# Side chains at the interface of a minibinder and XoxI

The target was the XoxI protein from Bacillales.

Target sequence: MVNSQEISFTQVPDGTGSSILAKNKAKGMLDVHSPPLRSTYAVAKSSANRLRDYIYARAKTYNGDGSLIKSKSASATKADFIGVKAMNGTSLDDSAIGTHIYKLKGYKTITDQTKASW

Starting binder sequence: EEDDDRLFDEFLSLFDDDDDSDAQFRRNSEEGTAEAFGRFSSDGRRRTARARFRRIDGRWVMTSLEIEQ

Co-folded model of the target and the binder:
């Protein structure tokens, strides 16, 4: 693992009468890897401290000129972790963007991004 | 934290020497279950790996690994 970005959240209630006694924490992470003599790749991970109704991760890898190389995504219901791997190639000028989505009944949906470069 | 992504990292290590792979992983810690899929090349063939995990006695254990062409 060469580089990573991690972002953290607490989901906010979206309705009247919602309880905030239990904190509903979520985390997004993007790891970029440059293994010796191998293609580079990115791993996007979305995690939560309690089950989410819906959880999603996407990794996109981009050439240094801004063109898309790979896009991989996955989602799950009733889960607290989802992760994906997207290959990039052998270029070292490239970058990656992770997208993280967390849905929980009674709370505002979180959608946010992570970024990293090789 | 480290425990959050250790299972996925272990699964990914199965493809460390492959330049054209992808993978995904999901977990339900309440049920103590997790599942991984990966696509990779072996001996010139594209293959799919599917692994299932369960938490047993506080530890995550791979309970199955299936590989198909």
């Amino acid at each position: 693992m060469v580089n990573s970005q991690e972002i953290s959240f607490t989901q906010v209630p979206d309705g009247t009468g919602s309880s905030i006694l239990a904190k509903n924490k979520a985390k997004g992470m993007l790891d970029v890897h440059s293994p010796p003599l191998r293609s580079t790749y990115a791993v996007a991970k979305s995690s939560a401290n309690r089950l989410r109704d819906y959880i999603y991760a996407r990794a996109k890898t981009y050439n240094g000129d801004g063109s898309l190389i790979k896009s991989k995504s996955a989602s799950a219901t009733k889960a607290d972790f989802i992760g994906v791997k997207a290959m990039n190639g052998t270029s070292l000028d490239d970058s990656a963007i992770g997208t993280h989505i967390y849905k929980l009944k009674g709370y505002k949906t979180i959608t946010d991004q992570t970024k990293a470069s090789w | 934290e480290e425990d959050d992504d250790r299972l996925f990292d272990e699964f990914l290590s199965l493809f460390d020497d492959d330049d054209d792979s992808d993978a995904q992983f999901r977990r339900n810690s309440e049920e103590g279950t997790a599942e991984a899929f990966g696509r990779f090349s072996s001996d010139g063939r594209r293959r799919t790996a599917r692994a299932r995990f369960r938490r047993i006695d506080g530890r995550w254990v791979m309970t199955s690994l299936e590989i198909e062409q």

All structures and changes in binding described here were computed, not measured.

## The helix and the first strand

The model indicated that Phe8Val and Arg27Phe together weakened the interface. In the starting design, which served as the parent, Phe8 of the binder's helix lay against target Val43, Lys45, Phe81, Gly83 and Val84. The smaller valine reached only Phe81. In the binder's first strand, Phe27 kept the backbone hydrogen bonds to target Asp80 and Phe81 but could not form arginine's salt bridge with Asp80. Either loss could have contributed.

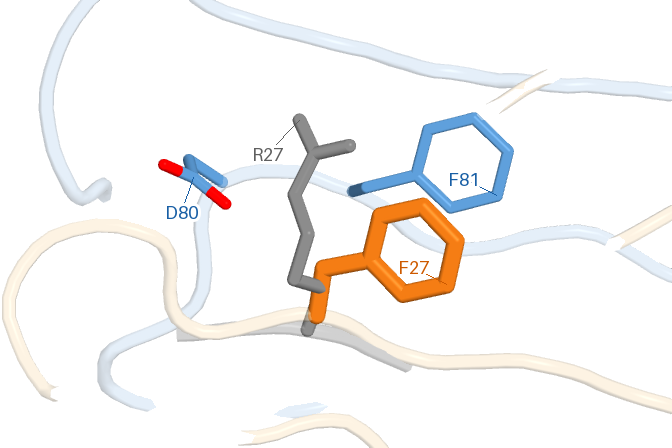
Arg27Phe beside target Asp80 and Phe81, with the old side chain gray, the new one orange and target residues blue. Dashes in these pictures mark polar contacts in a single prediction; the discussion ignores those that don't recur across predictions.

As a result of Asp4Asn and Phe8Tyr, predicted affinity decreased. Asn4, just before the helix, still rested on target Phe81. Tyr8 retained the phenylalanine's contacts and added a hydrogen bond to the backbone of target Val84. The contacts did not explain the decline, although taking a hydroxyl out of water can cost more than a new hydrogen bond repays.

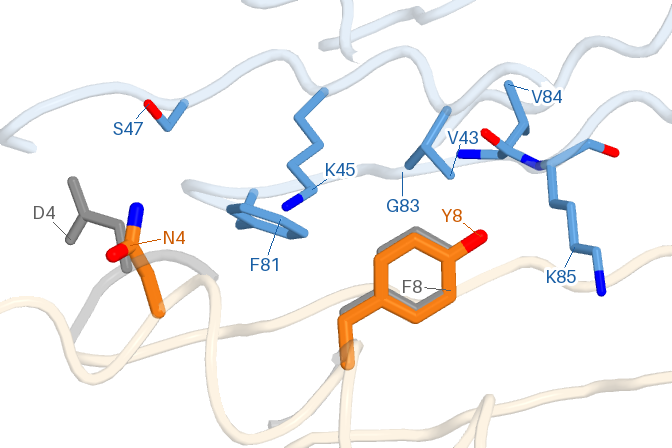
Phe8Tyr and Asp4Asn with target Val43, Lys45, Phe81 and Val84.

Once Asp4Ser and Gln24Ser were in the sequence, expected affinity was about the same, and the parent was retained. The short serines largely withdrew from the target, Ser4 from Phe81 and Ser24, in the first strand, from Ala74. Those contacts appeared dispensable, though new bonds from the binder's loop to target Arg38 and Ser39 may have compensated.

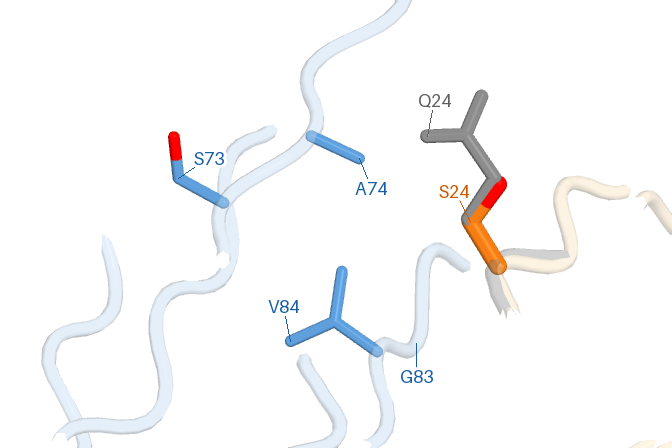
Gln24Ser near target Ala74, Gly83 and Val84.

## The loop and its flanking helix and strand

In the model, Asp19Arg with Ala23Tyr loosened the interface. Asp19, in the loop between the binder's helix and strand, had nestled against target Arg38 and Ser39 and hydrogen-bonded to the Ser39 backbone. Arginine lost this hold and placed a positive charge in a loop that faced Arg38. Tyr23 preserved the backbone pairing with target Lys85 and added packing against it, evidently without offsetting the cost of the pair.

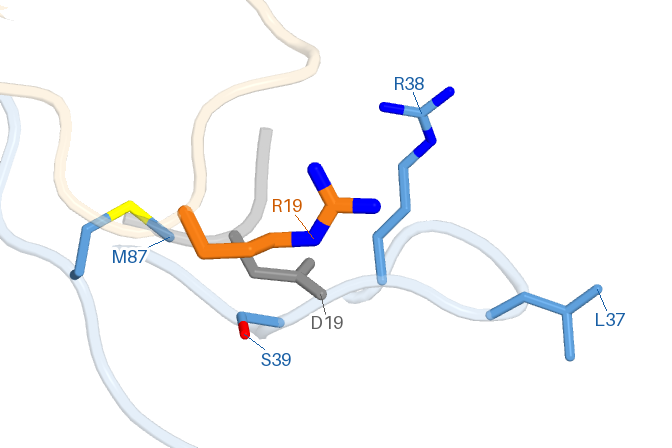
Asp19Arg near target Arg38, Ser39 and Met87.

With Phe8Trp and Ala23Tyr, computed affinity fell. Tryptophan covered the same target residues as phenylalanine, and Tyr23 again lay against Lys85. However, binder Asp9 lost its salt bridge to target Lys45, Leu12 left target Val43, and Asp19 lost its bond to the Ser39 backbone. The larger ring may have displaced the helix, but Ala23Tyr, common to both this mutant and the previous one, could also have been responsible.

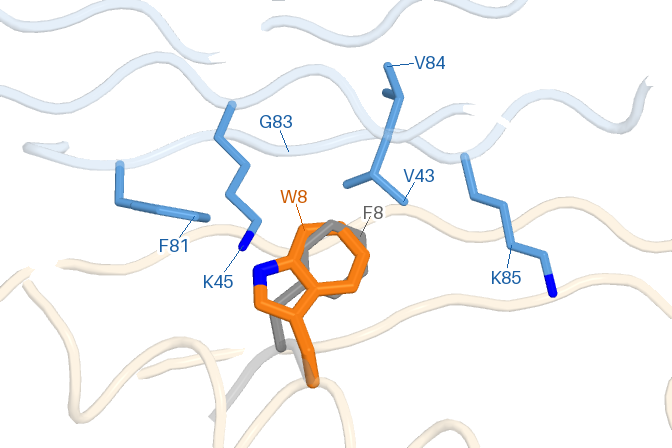
Phe8Trp against target Val43, Lys45, Phe81 and Val84.

After Glu1Thr and Arg26Leu were introduced, predicted affinity was essentially unchanged. Neither residue at the binder's first position held the target steadily. In the strand, Leu26 kept arginine's contact with target Ala76 and also reached Ile82, a suitable partner for a nonpolar side chain. Meanwhile target Lys72 exchanged a salt bridge with binder Asp22 for a hydrogen bond with Gln24. The mutant was not carried forward.

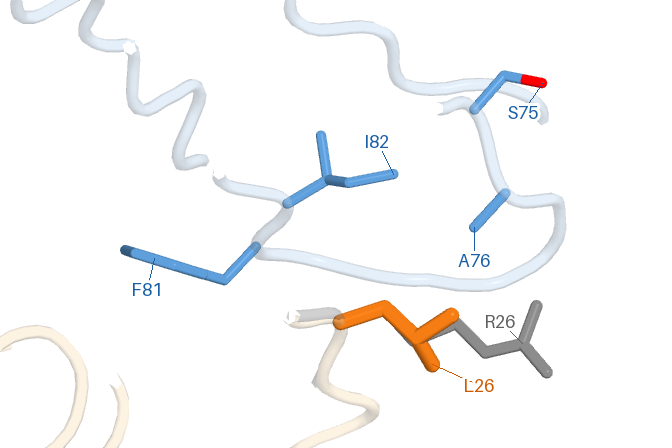
Arg26Leu beside target Ala76 and Ile82.

The model found that Asp17Glu and Gln24Asn left the interface about as strong as the parent's. Glu17, in the loop, lost aspartate's backbone hydrogen bond to target Arg38, while the shorter amide of Asn24 still reached target Ala74. Neither position seemed to demand an exact side-chain length, and the parent stayed.

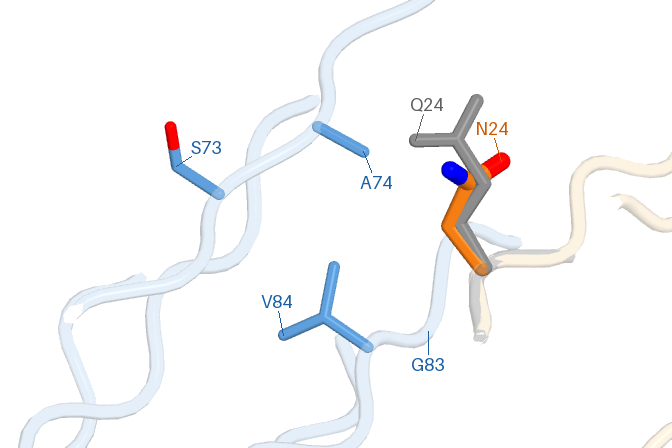
Gln24Asn near target Ala74, Gly83 and Val84.

## The amino terminus, helix and sheet

As a result of Glu1Arg and Asp5Ser, predicted affinity increased. Asp5, in the helix, had only grazed target Met29, Lys45 and Phe81. Serine settled against Lys45 and Phe81 and hydrogen-bonded to the lysine. A small, neutral hydroxyl plausibly fitted beside the aromatic ring more easily than a carboxylate, which is costly to strip of water. Arg1 merely brushed target Met1 and Glu6, so the contacts pointed toward Ser5, although the substitutions were not tested separately. This mutant became the parent.

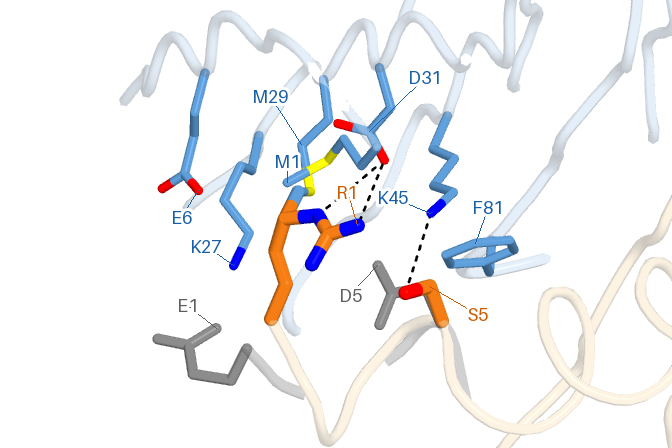
Asp5Ser and Glu1Arg with target Met1, Glu6, Lys45 and Phe81.

Once Asp9Glu and Arg26Phe were added, expected affinity remained near that of the new parent, which was kept. The longer Glu9 lost the salt bridge to target Lys45 and came close to the like charge of target Asp31. Phe26, as leucine had, packed on target Ala76 and Ile82. A gain in the strand might have masked a loss in the helix, or both effects might have been small.

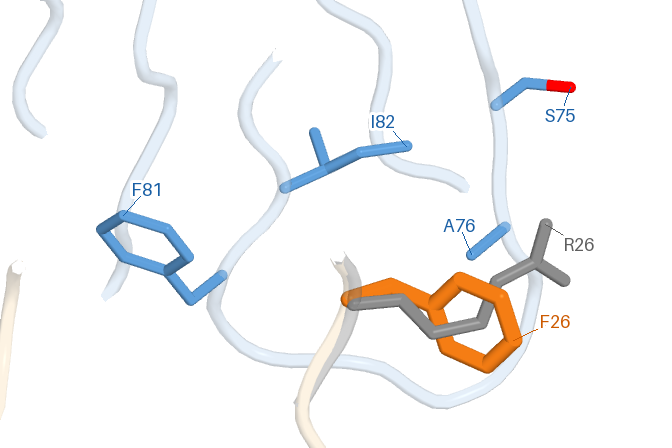
Arg26Phe beside target Ala76 and Ile82.

According to the model, Asp19Ser and Gln24Met left the strength of the interface intact, and neither was adopted. Ser19 gave up the hydrogen bonds to target Ser39, while binder Asp16 gained a salt bridge with target Arg38. Met24 lay on target Ala74 as glutamine had. The acidic loop apparently had alternative ways to engage the target, so the lost Ser39 contact alone was an unlikely explanation for the earlier Asp19Arg mutant.

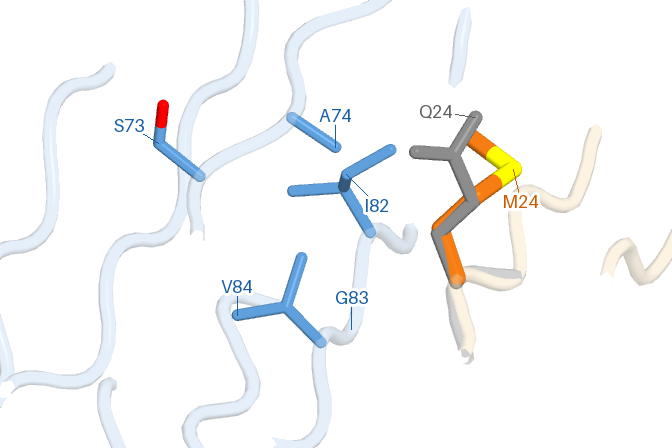
Gln24Met near target Ala74, Ile82 and Val84.

With Phe8Tyr and Arg26Leu, computed affinity dropped sharply. Tyr8 again kept the ring's packing, this time hydrogen-bonding to the backbone of target Lys85, and Leu26 packed only on target Ala76. No lost contact accounted for so large a decline. Since Arg26Leu had been tolerated earlier and both mutants containing Tyr8 had fared poorly, the tyrosine was the likelier cause.

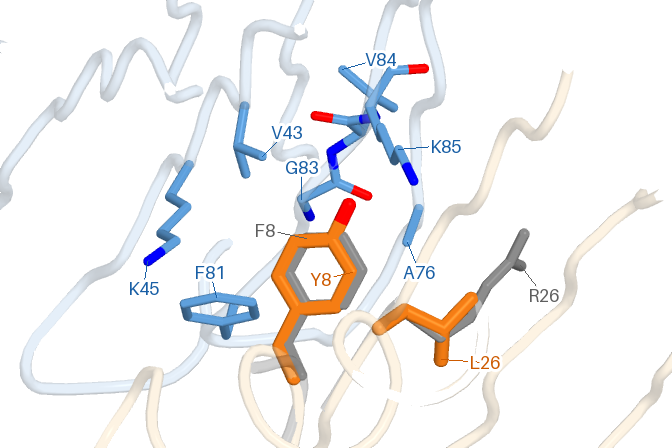
Phe8Tyr and Arg26Leu with target Val43, Ala76, Phe81 and Lys85.

After Arg26Ala and Gly38Ala were introduced, predicted affinity was higher. Ala26 made only glancing contact with target Ala76, Phe81 and Ile82, and position 38, in the binder's second strand, had no steady target contact before or after. Binder Gln24 gained a hydrogen bond to target Lys72, but that bond had also appeared in mutants that brought no improvement. The benefit may have been indirect: removing arginine could ease repulsion from this lysine-rich face, and replacing flexible glycine could steady the binder's sheet. Both substitutions passed into the next parent.

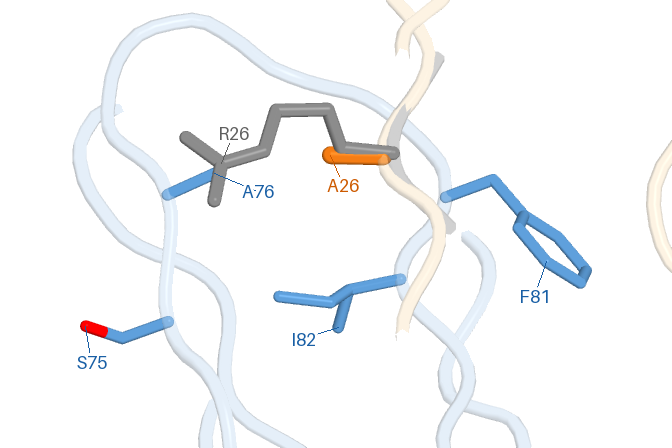
Arg26Ala near target Ala76, Phe81 and Ile82.

## The helix face and the end of the first strand

The model indicated that Ser5Tyr and Leu12Tyr greatly weakened the interface. Tyr5 extended to target Met29 but lost serine's hydrogen bond to Lys45. Tyr12 added target Tyr41 to leucine's contacts with Val43 and Lys85, while binder Asp19 lost its packing on target Arg38 and Ser39. Two bulky rings on one helix face may have disturbed its seating, even though each touched more of the target.

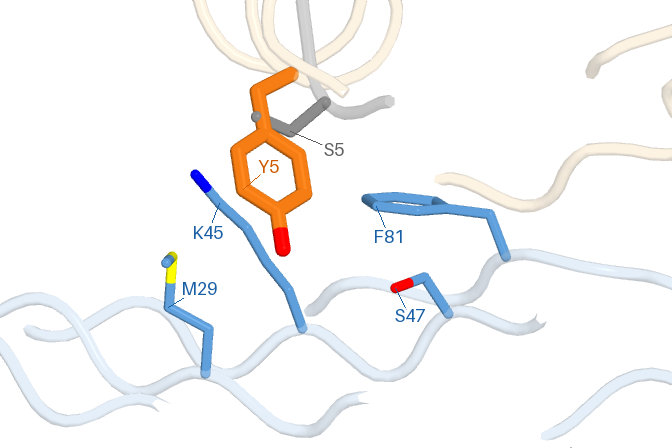
Ser5Tyr among target Met29, Lys45 and Phe81.

As a result of Ser5Ala and Asp9Leu, predicted affinity decreased. Ala5 still packed on target Lys45 and Phe81 but had no hydroxyl to bond with the lysine. Leu9 lost the salt bridge to the same residue and made no steady contact in its place. Binder Phe8 also slipped off Lys45, and Leu12 off Val43. Depriving the lysine of both polar partners was a plausible cause.

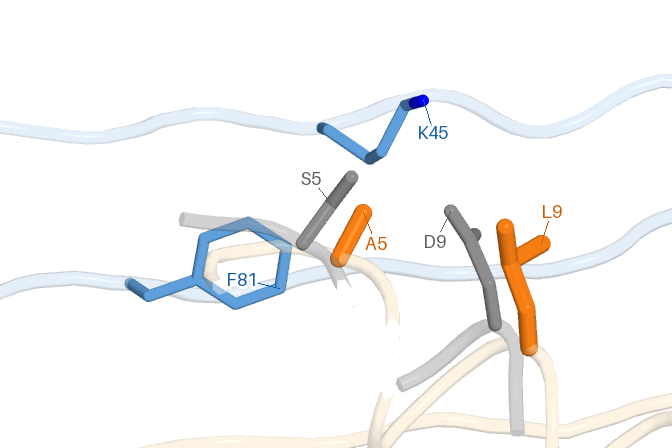
Ser5Ala and Asp9Leu beside target Lys45 and Phe81.

Once Asp22Ala and Arg27Val were in the sequence, expected affinity was about the same, so the parent was retained. The strand lost its salt bridges to target Lys72 and Asp80, yet Ala22 still touched Lys72, and Val27 kept its backbone bonds and its packing on Phe81. Backbone pairing seemed to matter more here than side-chain charge, although a new salt bridge from binder Asp17 to target Lys85 may have helped.

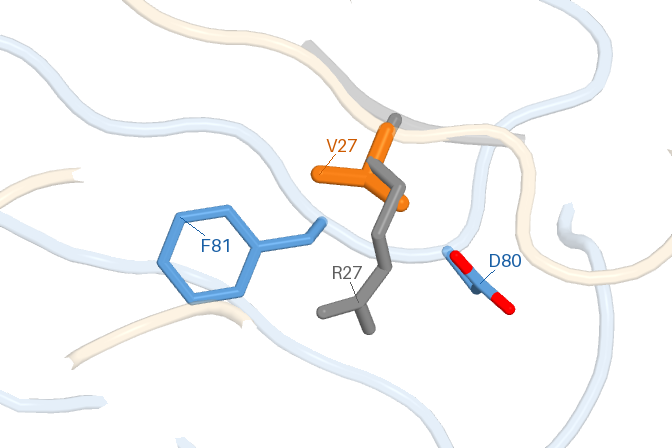
Arg27Val beside target Asp80 and Phe81.

In the model, Phe8Ala with Arg27Met loosened the interface severely. Ala8 touched only target Phe81, leaving the rest of the ring's site, and binder Ser5 and Leu12 shifted their contacts. Met27 lost the Asp80 salt bridge but kept the backbone bonds and Phe81 packing, just as the tolerated valine had. That comparison implicated the missing Phe8 ring, both here and in the Phe8Val mutant.

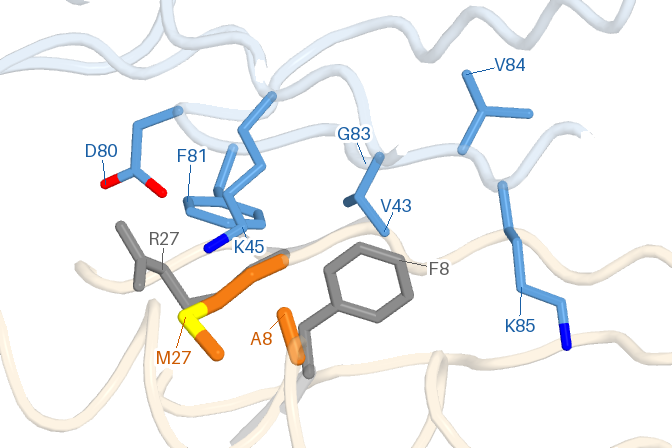
Phe8Ala and Arg27Met with target Val43, Lys45, Asp80 and Phe81.

## What the target favors

The best design carried Glu1Arg, Asp5Ser, Arg26Ala and Gly38Ala. It was predicted to bind far better than the starting design, and its interface was modelled with confidence.

Final binder sequence: REDDSRLFDEFLSLFDDDDDSDAQFARNSEEGTAEAFARFSSDGRRRTARARFRRIDGRWVMTSLEIEQ

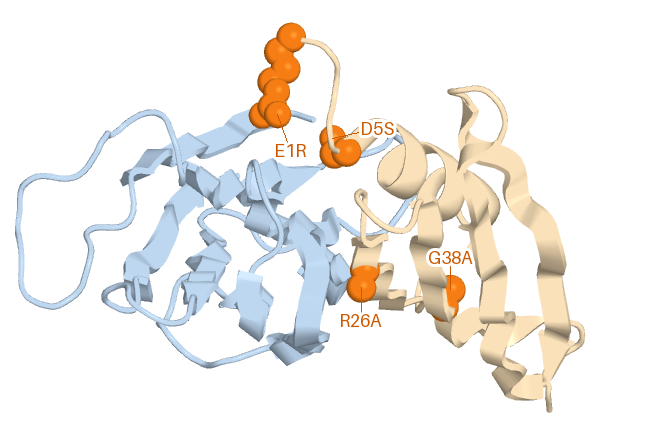
The final complex, with the target pale blue, the binder pale orange and the side chains that differ from the start as orange spheres.

The predictions favored a binder that laid a helix across the target's sheet and paired a strand with its edge. On the helix, phenylalanine was preferred at position 8, covering target Val43, Lys45, Phe81, Gly83 and Val84. Every mutant with a smaller, larger or more polar residue there fared worse, although each carried a second substitution. Leu12 supplied neighboring nonpolar contact, and target Lys45 was best served by a small hydroxyl at binder position 5 and an aspartate at 9.

In the strand, binder residues 23, 25 and 27 bonded through their backbones to target Lys85, Gly83, Phe81 and Asp80. Side chains at 22, 24 and 27 were more forgiving. Alanine at 26, together with alanine at 38, was favored, whereas larger nonpolar residues at 26 brought no evident gain. The acidic loop suited target Arg38 without depending on any one bond that was tested.

The predictions argued against replacing Phe8, crowding positions 5 and 12 with aromatic rings, leaving target Lys45 without polar partners, and using tyrosine at 23 alongside either Arg19 or Trp8. Added contacts alone were a poor guide to predicted affinity.